The target is arsenate reductase from Bdellovibrio.

Target sequence: MEKWILYHNPKCSKSREALTLLQSQSAAFEVVEYLKNPPSEKDLRAIVAKLQGPLSALVRTKEEEFQSAPFDVQSEEVVIQKILQQPKLLERPLLLTPNAAVIGRPLENIEAEIKRAGK

Starting binder sequence: SEIRRMIREEIEENREEVRILEDILIILKRMYKEAKGIDPGLAKRIYDMINDVDDEVERLLDAVERLEALL

The predicted pose of the binder on its target:
């Protein structure tokens, strides 16, 4: 069975809510604390390829790291390279399934994906 | 030492602020749930506030980690 991956930051309450939601499910999933184990370029390309919604939603534009050195959030290559350099820029929580990459802001986006996949 | 005591006091102050902000998050999340079925504009404003508070909690916990590394 293909595993789901939650890209998680335990310092964020929305990320903790997503973790709790997934723990209540029967599906196998993996938790990646992306600030400790940053996604590789290959991982980021897989996320971007499956991303539901605009590419810009993947980037935490309110963070000082973005505000001090803004970049084009509409360019896949720029977004991938900037997040690779600064994993803190990755928006969280992020759920990756075989079919979709979903940002849980709002958390209902993840709930919907769970329902769609877990019939 | 006096410096270590000052560091520990700053850590505790930041953790107390985190506890307060997390209590506020509980309230805001309840308000969001009530609003999203009734008043979408209000719900959006509350959700934006939740995100801002979440970001502040993360910044305070990052500061705690840096301070703990000095001990």
């Amino acid at each position: 069975m293909e595993k789901w991956i939650l890209y998680h930051n335990p310092k964020c309450s929305k990320s903790r809510e997503a973790l709790t939601l997934l723990q209540s499910q029967s599906a196998a999933f993996e938790v990646v604390e992306y600030l400790k184990n940053p996604p590789s370029e290959k991982d980021l390309r897989a996320i971007v390829a499956k991303l539901q919604g605009p590419l810009s939603a993947l980037v935490r534009t309110k963070e000082e790291e973005f505000q001090s050195a803004p970049f084009d959030v509409q360019s896949e290559e720029v977004v991938i390279q900037k997040i690779l350099q600064q994993p803190k820029l990755l928006e969280r929580p992020l759920l990756l399934t075989p079919n979709a990459a979903v940002i849980g802001r709002p958390l209902e986006n993840i709930e919907a994906e769970i329902k769609r996949a877990g019939k | 030492s006096e410096i270590r005591r000052m560091i520990r006091e700053e850590i505790e102050e930041n953790r107390e602020e985190v506890r307060i902000l997390e209590d506020i998050l509980i309230i805001l999340k309840r308000m969001y749930k009530e609003a999203k079925g009734i008043d979408p504009g209000l719900a959006k404003r509350i959700y934006d506030m939740i995100n801002d508070v979440d970001d502040e909690v993360e910044r305070l916990l990052d500061a705690v980690e840096r301070l703990e590394a000095l001990l």

All structures and binding effects here are computed rather than measured, and they may be mistaken.

## Mutant 1: position 29

The first substitution is K to H at position 29, in helix 1 of the binder. The starting design cannot be placed reliably on the target, so K29 has no assignable partners. Under this substitution, the predicted affinity hardly moves. The mutant also lacks a dependable binding mode, leaving no contacts to interpret, and the starting design remains the incumbent, the best design so far.

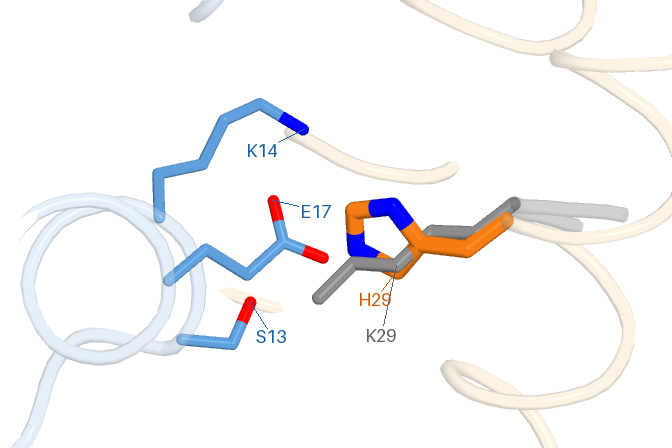
K to H at position 29, with the old side chain in gray, the new one in orange, and target S13, K14 and E17 in blue. Only one of the repeated predictions is pictured each time, with dashes for its possible hydrogen bonds; some don't hold up in repeat predictions, and the text doesn't count them.

## Mutant 2: position 62

Next comes D to Y at position 62, in helix 2, where the partners of the aspartate are likewise undefined. In this variant, predicted recognition of the target is poorer. The complex is still too uncertain for contacts to explain the loss, and D62 is kept.

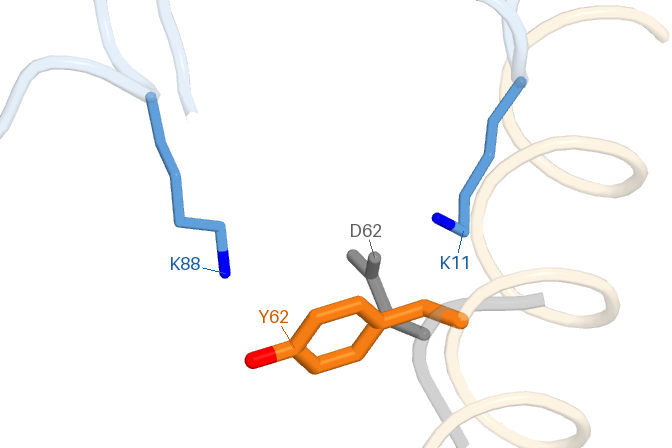
D to Y at position 62, shown with target K11 and K88.

## Mutant 3: position 51

Changing N to D at position 51, in helix 2, turns a neutral amide with no assignable contacts into a carboxylate of similar size. With this change, binding is expected to increase relative to the incumbent.

The binder now takes up a defined position, in which D51 forms salt bridges with target K14, K62 and R105. Because the side chain has nearly the same shape as before, the likely cause is its negative charge, which complements this cluster of basic residues. The mutant becomes the incumbent.

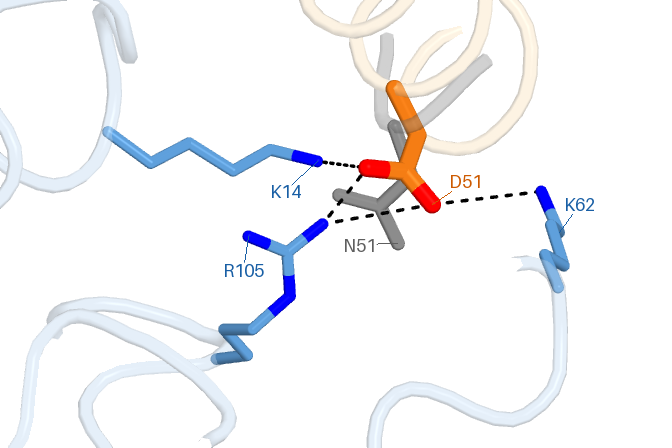
N to D at position 51, shown with target K14, K62 and R105.

## Mutant 4: position 66

The substitution R to K at position 66 exchanges one basic residue for another at a helix 2 site that has no lasting contact with the target. Under this exchange, the modelled affinity is essentially unchanged. K66 finds no partner either, which probably explains the indifference, and R66 stays.

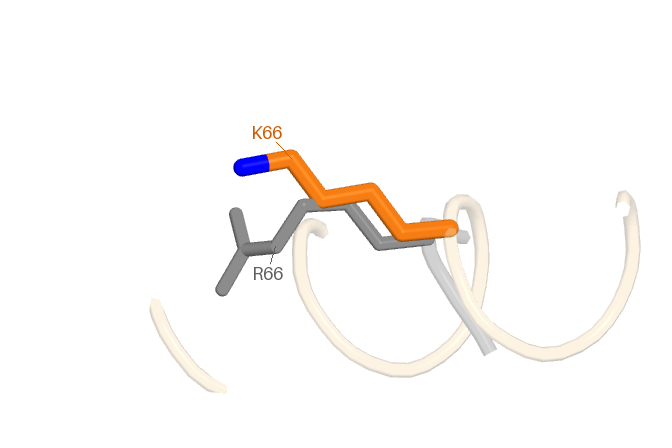
R to K at position 66, with no target residue near enough to draw.

## Mutant 5: position 47

In helix 2 of the incumbent, Y47 rests against target K14 and P106. Changing Y to D at position 47 replaces its aromatic ring with a short acid. In this variant, predicted recognition of the target is far better.

D47 forms a salt bridge with target K14, and the interface adjusts elsewhere. Binder Y32 now lies against target E108 and hydrogen bonds to it, and binder D54 settles against target C12, while binder D51 gives up its bridge to target K62. A charged partner appears to suit K14 better than a ring does, although the adjustments may supply part of the gain. This mutant, carrying D47 and D51, becomes the incumbent.

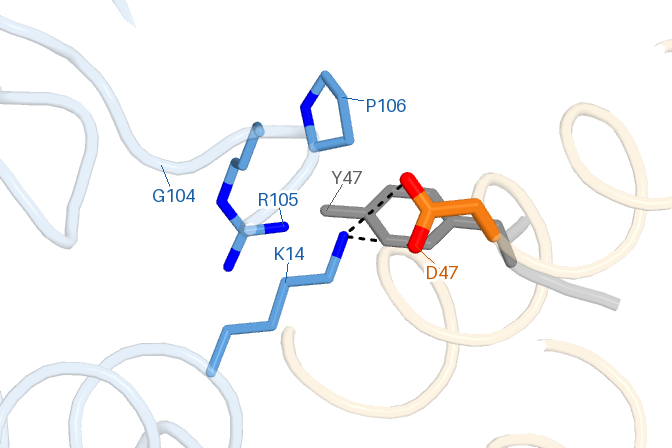
Y to D at position 47, shown with target K14, G104, R105 and P106.

## Mutant 6: position 32

The substitution Y to R at position 32 alters the helix 1 residue that packs against target E108 and hydrogen bonds to it. Once arginine is in place, binding is expected to decrease relative to the incumbent.

R32 forms a salt bridge with target E17, and binder I50 comes into contact with target K14. However, the tyrosine's contacts with E108 are gone, and the new positive charge lies close to that of K14. These costs seem to outweigh the added bridge, so Y32 is retained.

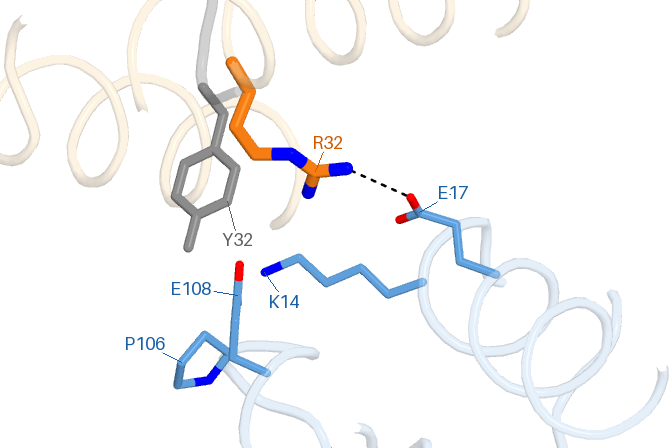
Y to R at position 32, shown with target K14, E17, P106 and E108.

## Mutant 7: position 58

Binder E58, in helix 2, hydrogen bonds to target N9, lies against K11, and forms salt bridges with R60 and R92. Changing E to D at position 58 shortens it by a methylene group. Under this substitution, the predicted affinity moves downward.

D58 preserves the hydrogen bond and the salt bridges but no longer packs against K11. Charge alone is apparently insufficient here: the longer glutamate probably offers better packing and an easier reach to its partners. E58 is kept.

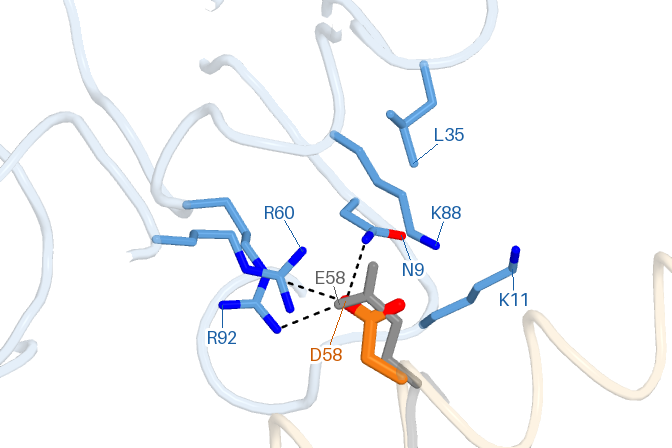
E to D at position 58, shown with target N9, K11, L35, R60, K88 and R92.

## Mutant 8: position 66

The substitution R to K at position 66 recurs, now in a binder containing D47, where R66 still has no stable partner. In this variant, modelled recognition of the target is intact. The lysine again makes no persistent contact, consistent with a site outside the interface, and the incumbent stands.

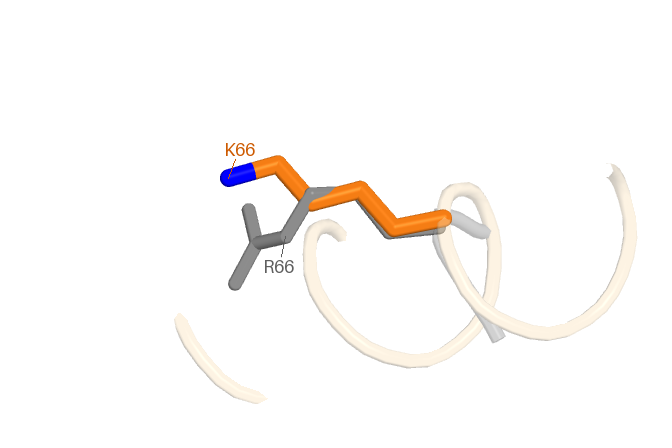
R to K at position 66, with no target residue within drawing range.

## Mutant 9: position 61

Binder L61, in helix 2, leans against target K11, and L to Y at position 61 puts a larger, aromatic side chain there. With tyrosine in place, binding is expected to stay about level with the incumbent. Y61 packs against the same lysine, suggesting that either residue provides an adequate surface for its aliphatic stem. L61 remains.

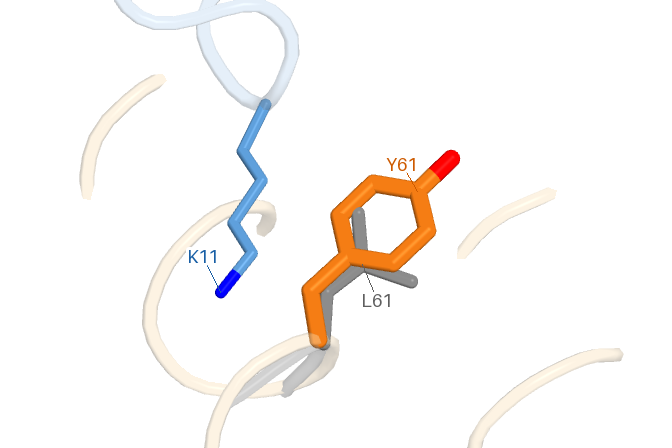
L to Y at position 61, shown with target K11.

## Mutant 10: position 62

In the incumbent, D62 of helix 2 forms salt bridges with target K11 and K88. Changing D to T at position 62 leaves the side chain small and polar but uncharged. In this variant, predicted recognition of the target is poorer.

T62 only grazes K11, and the loss of charge pairing is the likely cause. The earlier result with tyrosine, also neutral, fits this reading, though it comes without a reliable structure. D62 is retained.

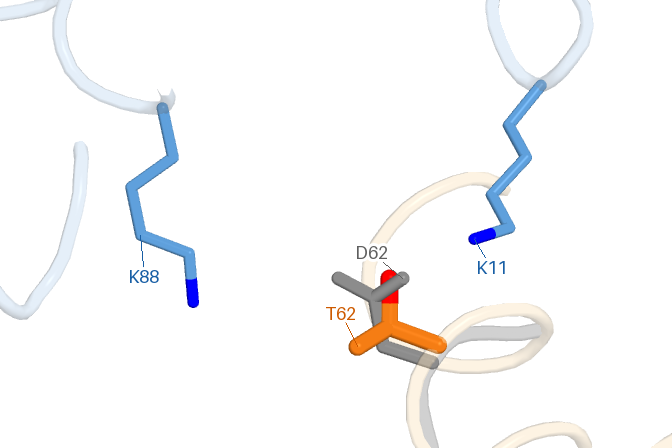
D to T at position 62, shown with target K11 and K88.

## Mutant 11: position 58

The substitution E to W at position 58 puts an indole ring in place of the helix 2 glutamate that engages target N9, K11, R60 and R92. Under this substitution, the computed affinity moves sharply downward.

The binder can no longer be positioned on the target with any confidence, so W58 has no contacts to inspect. Plausibly, the ring is too bulky for this polar site and leaves the target arginines without an important counter-charge. That would also explain why aspartate, still an acid, costs less. The incumbent keeps E58.

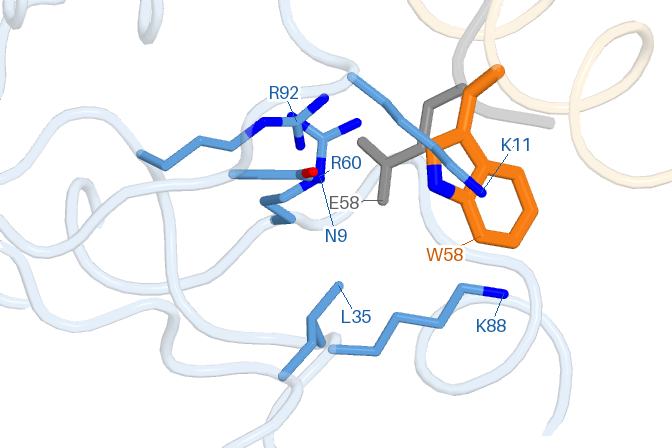
E to W at position 58, shown with target N9, K11, L35, R60, K88 and R92.

## Mutant 12: position 48

Changing D to Q at position 48 neutralizes a helix 2 acid that adjoins D47 but has no consistent contact with the target. In this variant, predicted recognition is much the same. Q48 is equally unengaged, and the substitution is not carried forward. Successive residues in a helix point about 100 degrees apart, which may be why an acid matters at position 47 and is dispensable beside it.

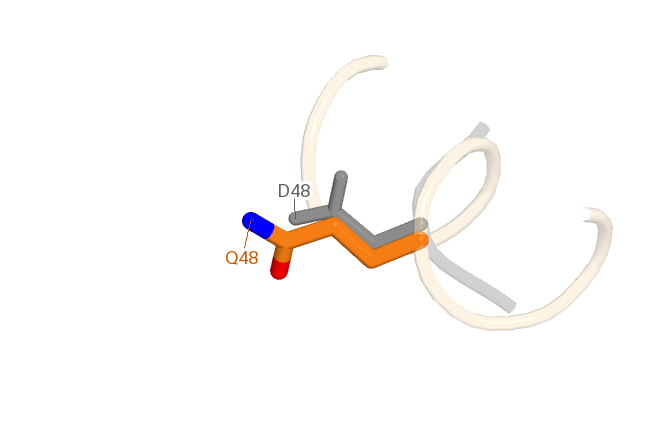
D to Q at position 48, with no target residue close enough to show.

## Mutant 13: position 7

The substitution I to M at position 7 places a flexible hydrophobic side chain early in helix 1, where isoleucine does not stably touch the target. Once it is made, binding is expected to stay roughly level with the incumbent. M7 gains no partner. Elsewhere, binder I50 comes to rest against target K14, apparently with little benefit, and I7 is kept.

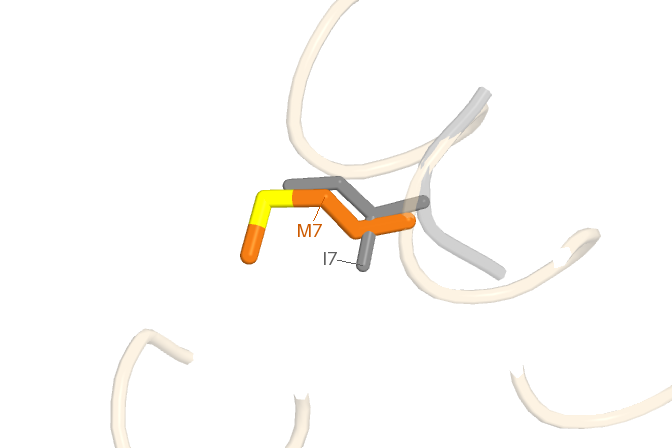
I to M at position 7, with no target residue near enough to appear.

## Mutant 14: position 2

Binder E2, at the start of helix 1, has no regular partner on the target, and E to I at position 2 makes this site hydrophobic. Under this substitution, the predicted affinity stays about where it is. I2 also makes no sustained contact, so this end of the helix probably contributes little to recognition. The incumbent is unchanged.

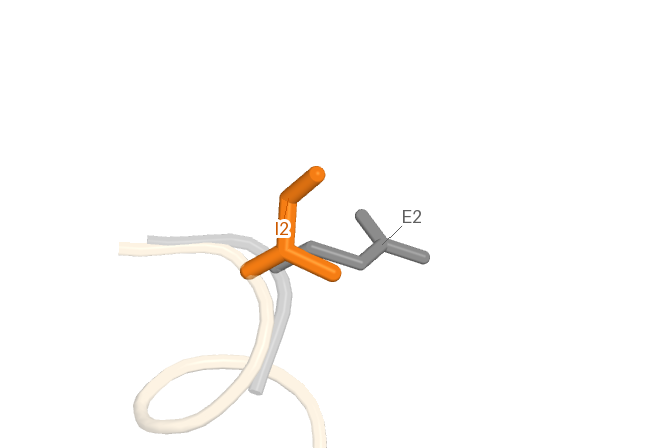
E to I at position 2, with no target residue close enough to include.

## Mutant 15: position 52

Binder D52, in helix 2, forms a salt bridge with target K62. Changing D to A at position 52 trims it to a methyl group. In this variant, computed recognition of the target is intact.

A52 loses the bridge and gains nothing in its place, so the contacts alone do not explain the result. The bridge may be worth little, as solvent-exposed ion pairs often are, or the helix preference of alanine may compensate. D52 stays.

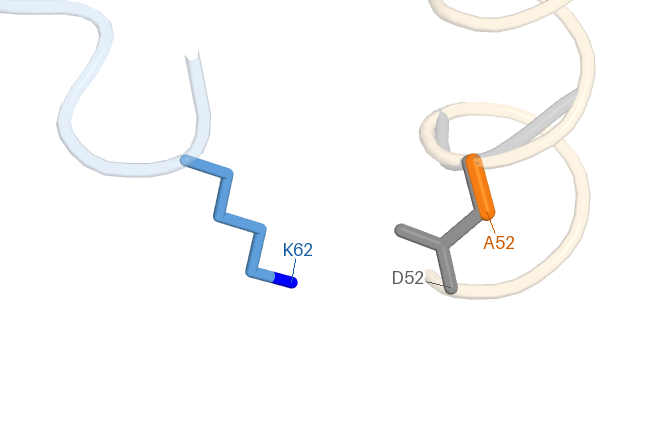
D to A at position 52, shown with target K62.

## Mutant 16: position 29

In the incumbent, K29 of helix 1 hydrogen bonds to target S13 and lies along target E17, with which it forms a salt bridge. The substitution K to E at position 29 reverses its charge. With this reversal, binding is expected to decrease relative to the incumbent.

E29 loses those contacts and brings a negative charge near E17, so repulsion probably adds to the cost. Histidine, tolerated here earlier, would cause no such repulsion, but that comparison involves a binder with no defined binding mode. K29 is retained.

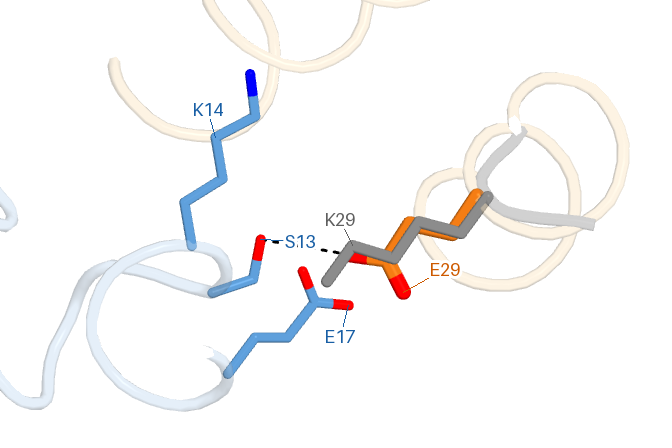
K to E at position 29, shown with target S13, K14 and E17.

## What the target favors

The best design overall is mutant 5, which combines N to D at position 51 with Y to D at position 47. It is predicted to bind far better than the starting design, and its interface is modelled with confidence.

Final binder sequence: SEIRRMIREEIEENREEVRILEDILIILKRMYKEAKGIDPGLAKRIDDMIDDVDDEVERLLDAVERLEALL

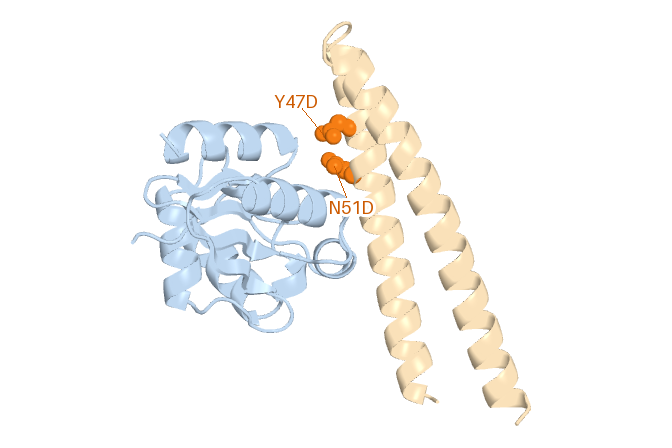
The final complex, with the target in pale blue, the binder in pale orange, and the side chains that differ from the start as orange spheres.

The predictions favor an acidic face on helix 2, matched to the basic residues of the target. Aspartate is preferred at position 47, opposite target K14, and at position 51, opposite K14 and R105. Position 58 calls for both the charge and the length of glutamate, while position 62 favors an acid that meets target K11 and K88. At position 61, either leucine or tyrosine can pack against K11.

Other helix 2 acids extend this face, although no substitution tests them. Binder D54 hydrogen bonds to the backbone of target S13 and K14 and pairs with R105, binder D55 pairs with target R60 and R92, and binder E65 with target K11.

Helix 1 meets a more mixed surface. The predictions favor keeping lysine at position 29 beside target E17 and tyrosine at position 32 against target E108. Untested salt bridges also join binder K36 to target E108 and binder E22 to target R16.

The changes predicted to weaken binding are a shorter acid or, above all, a bulky neutral ring at position 58, loss of charge at 62, an acid at 29, and arginine at 32 near target K14. The substitutions tried at positions 2, 7, 48, 52 and 66 make little difference. In these models, a charge helps when it reaches a complementary partner without approaching a like charge.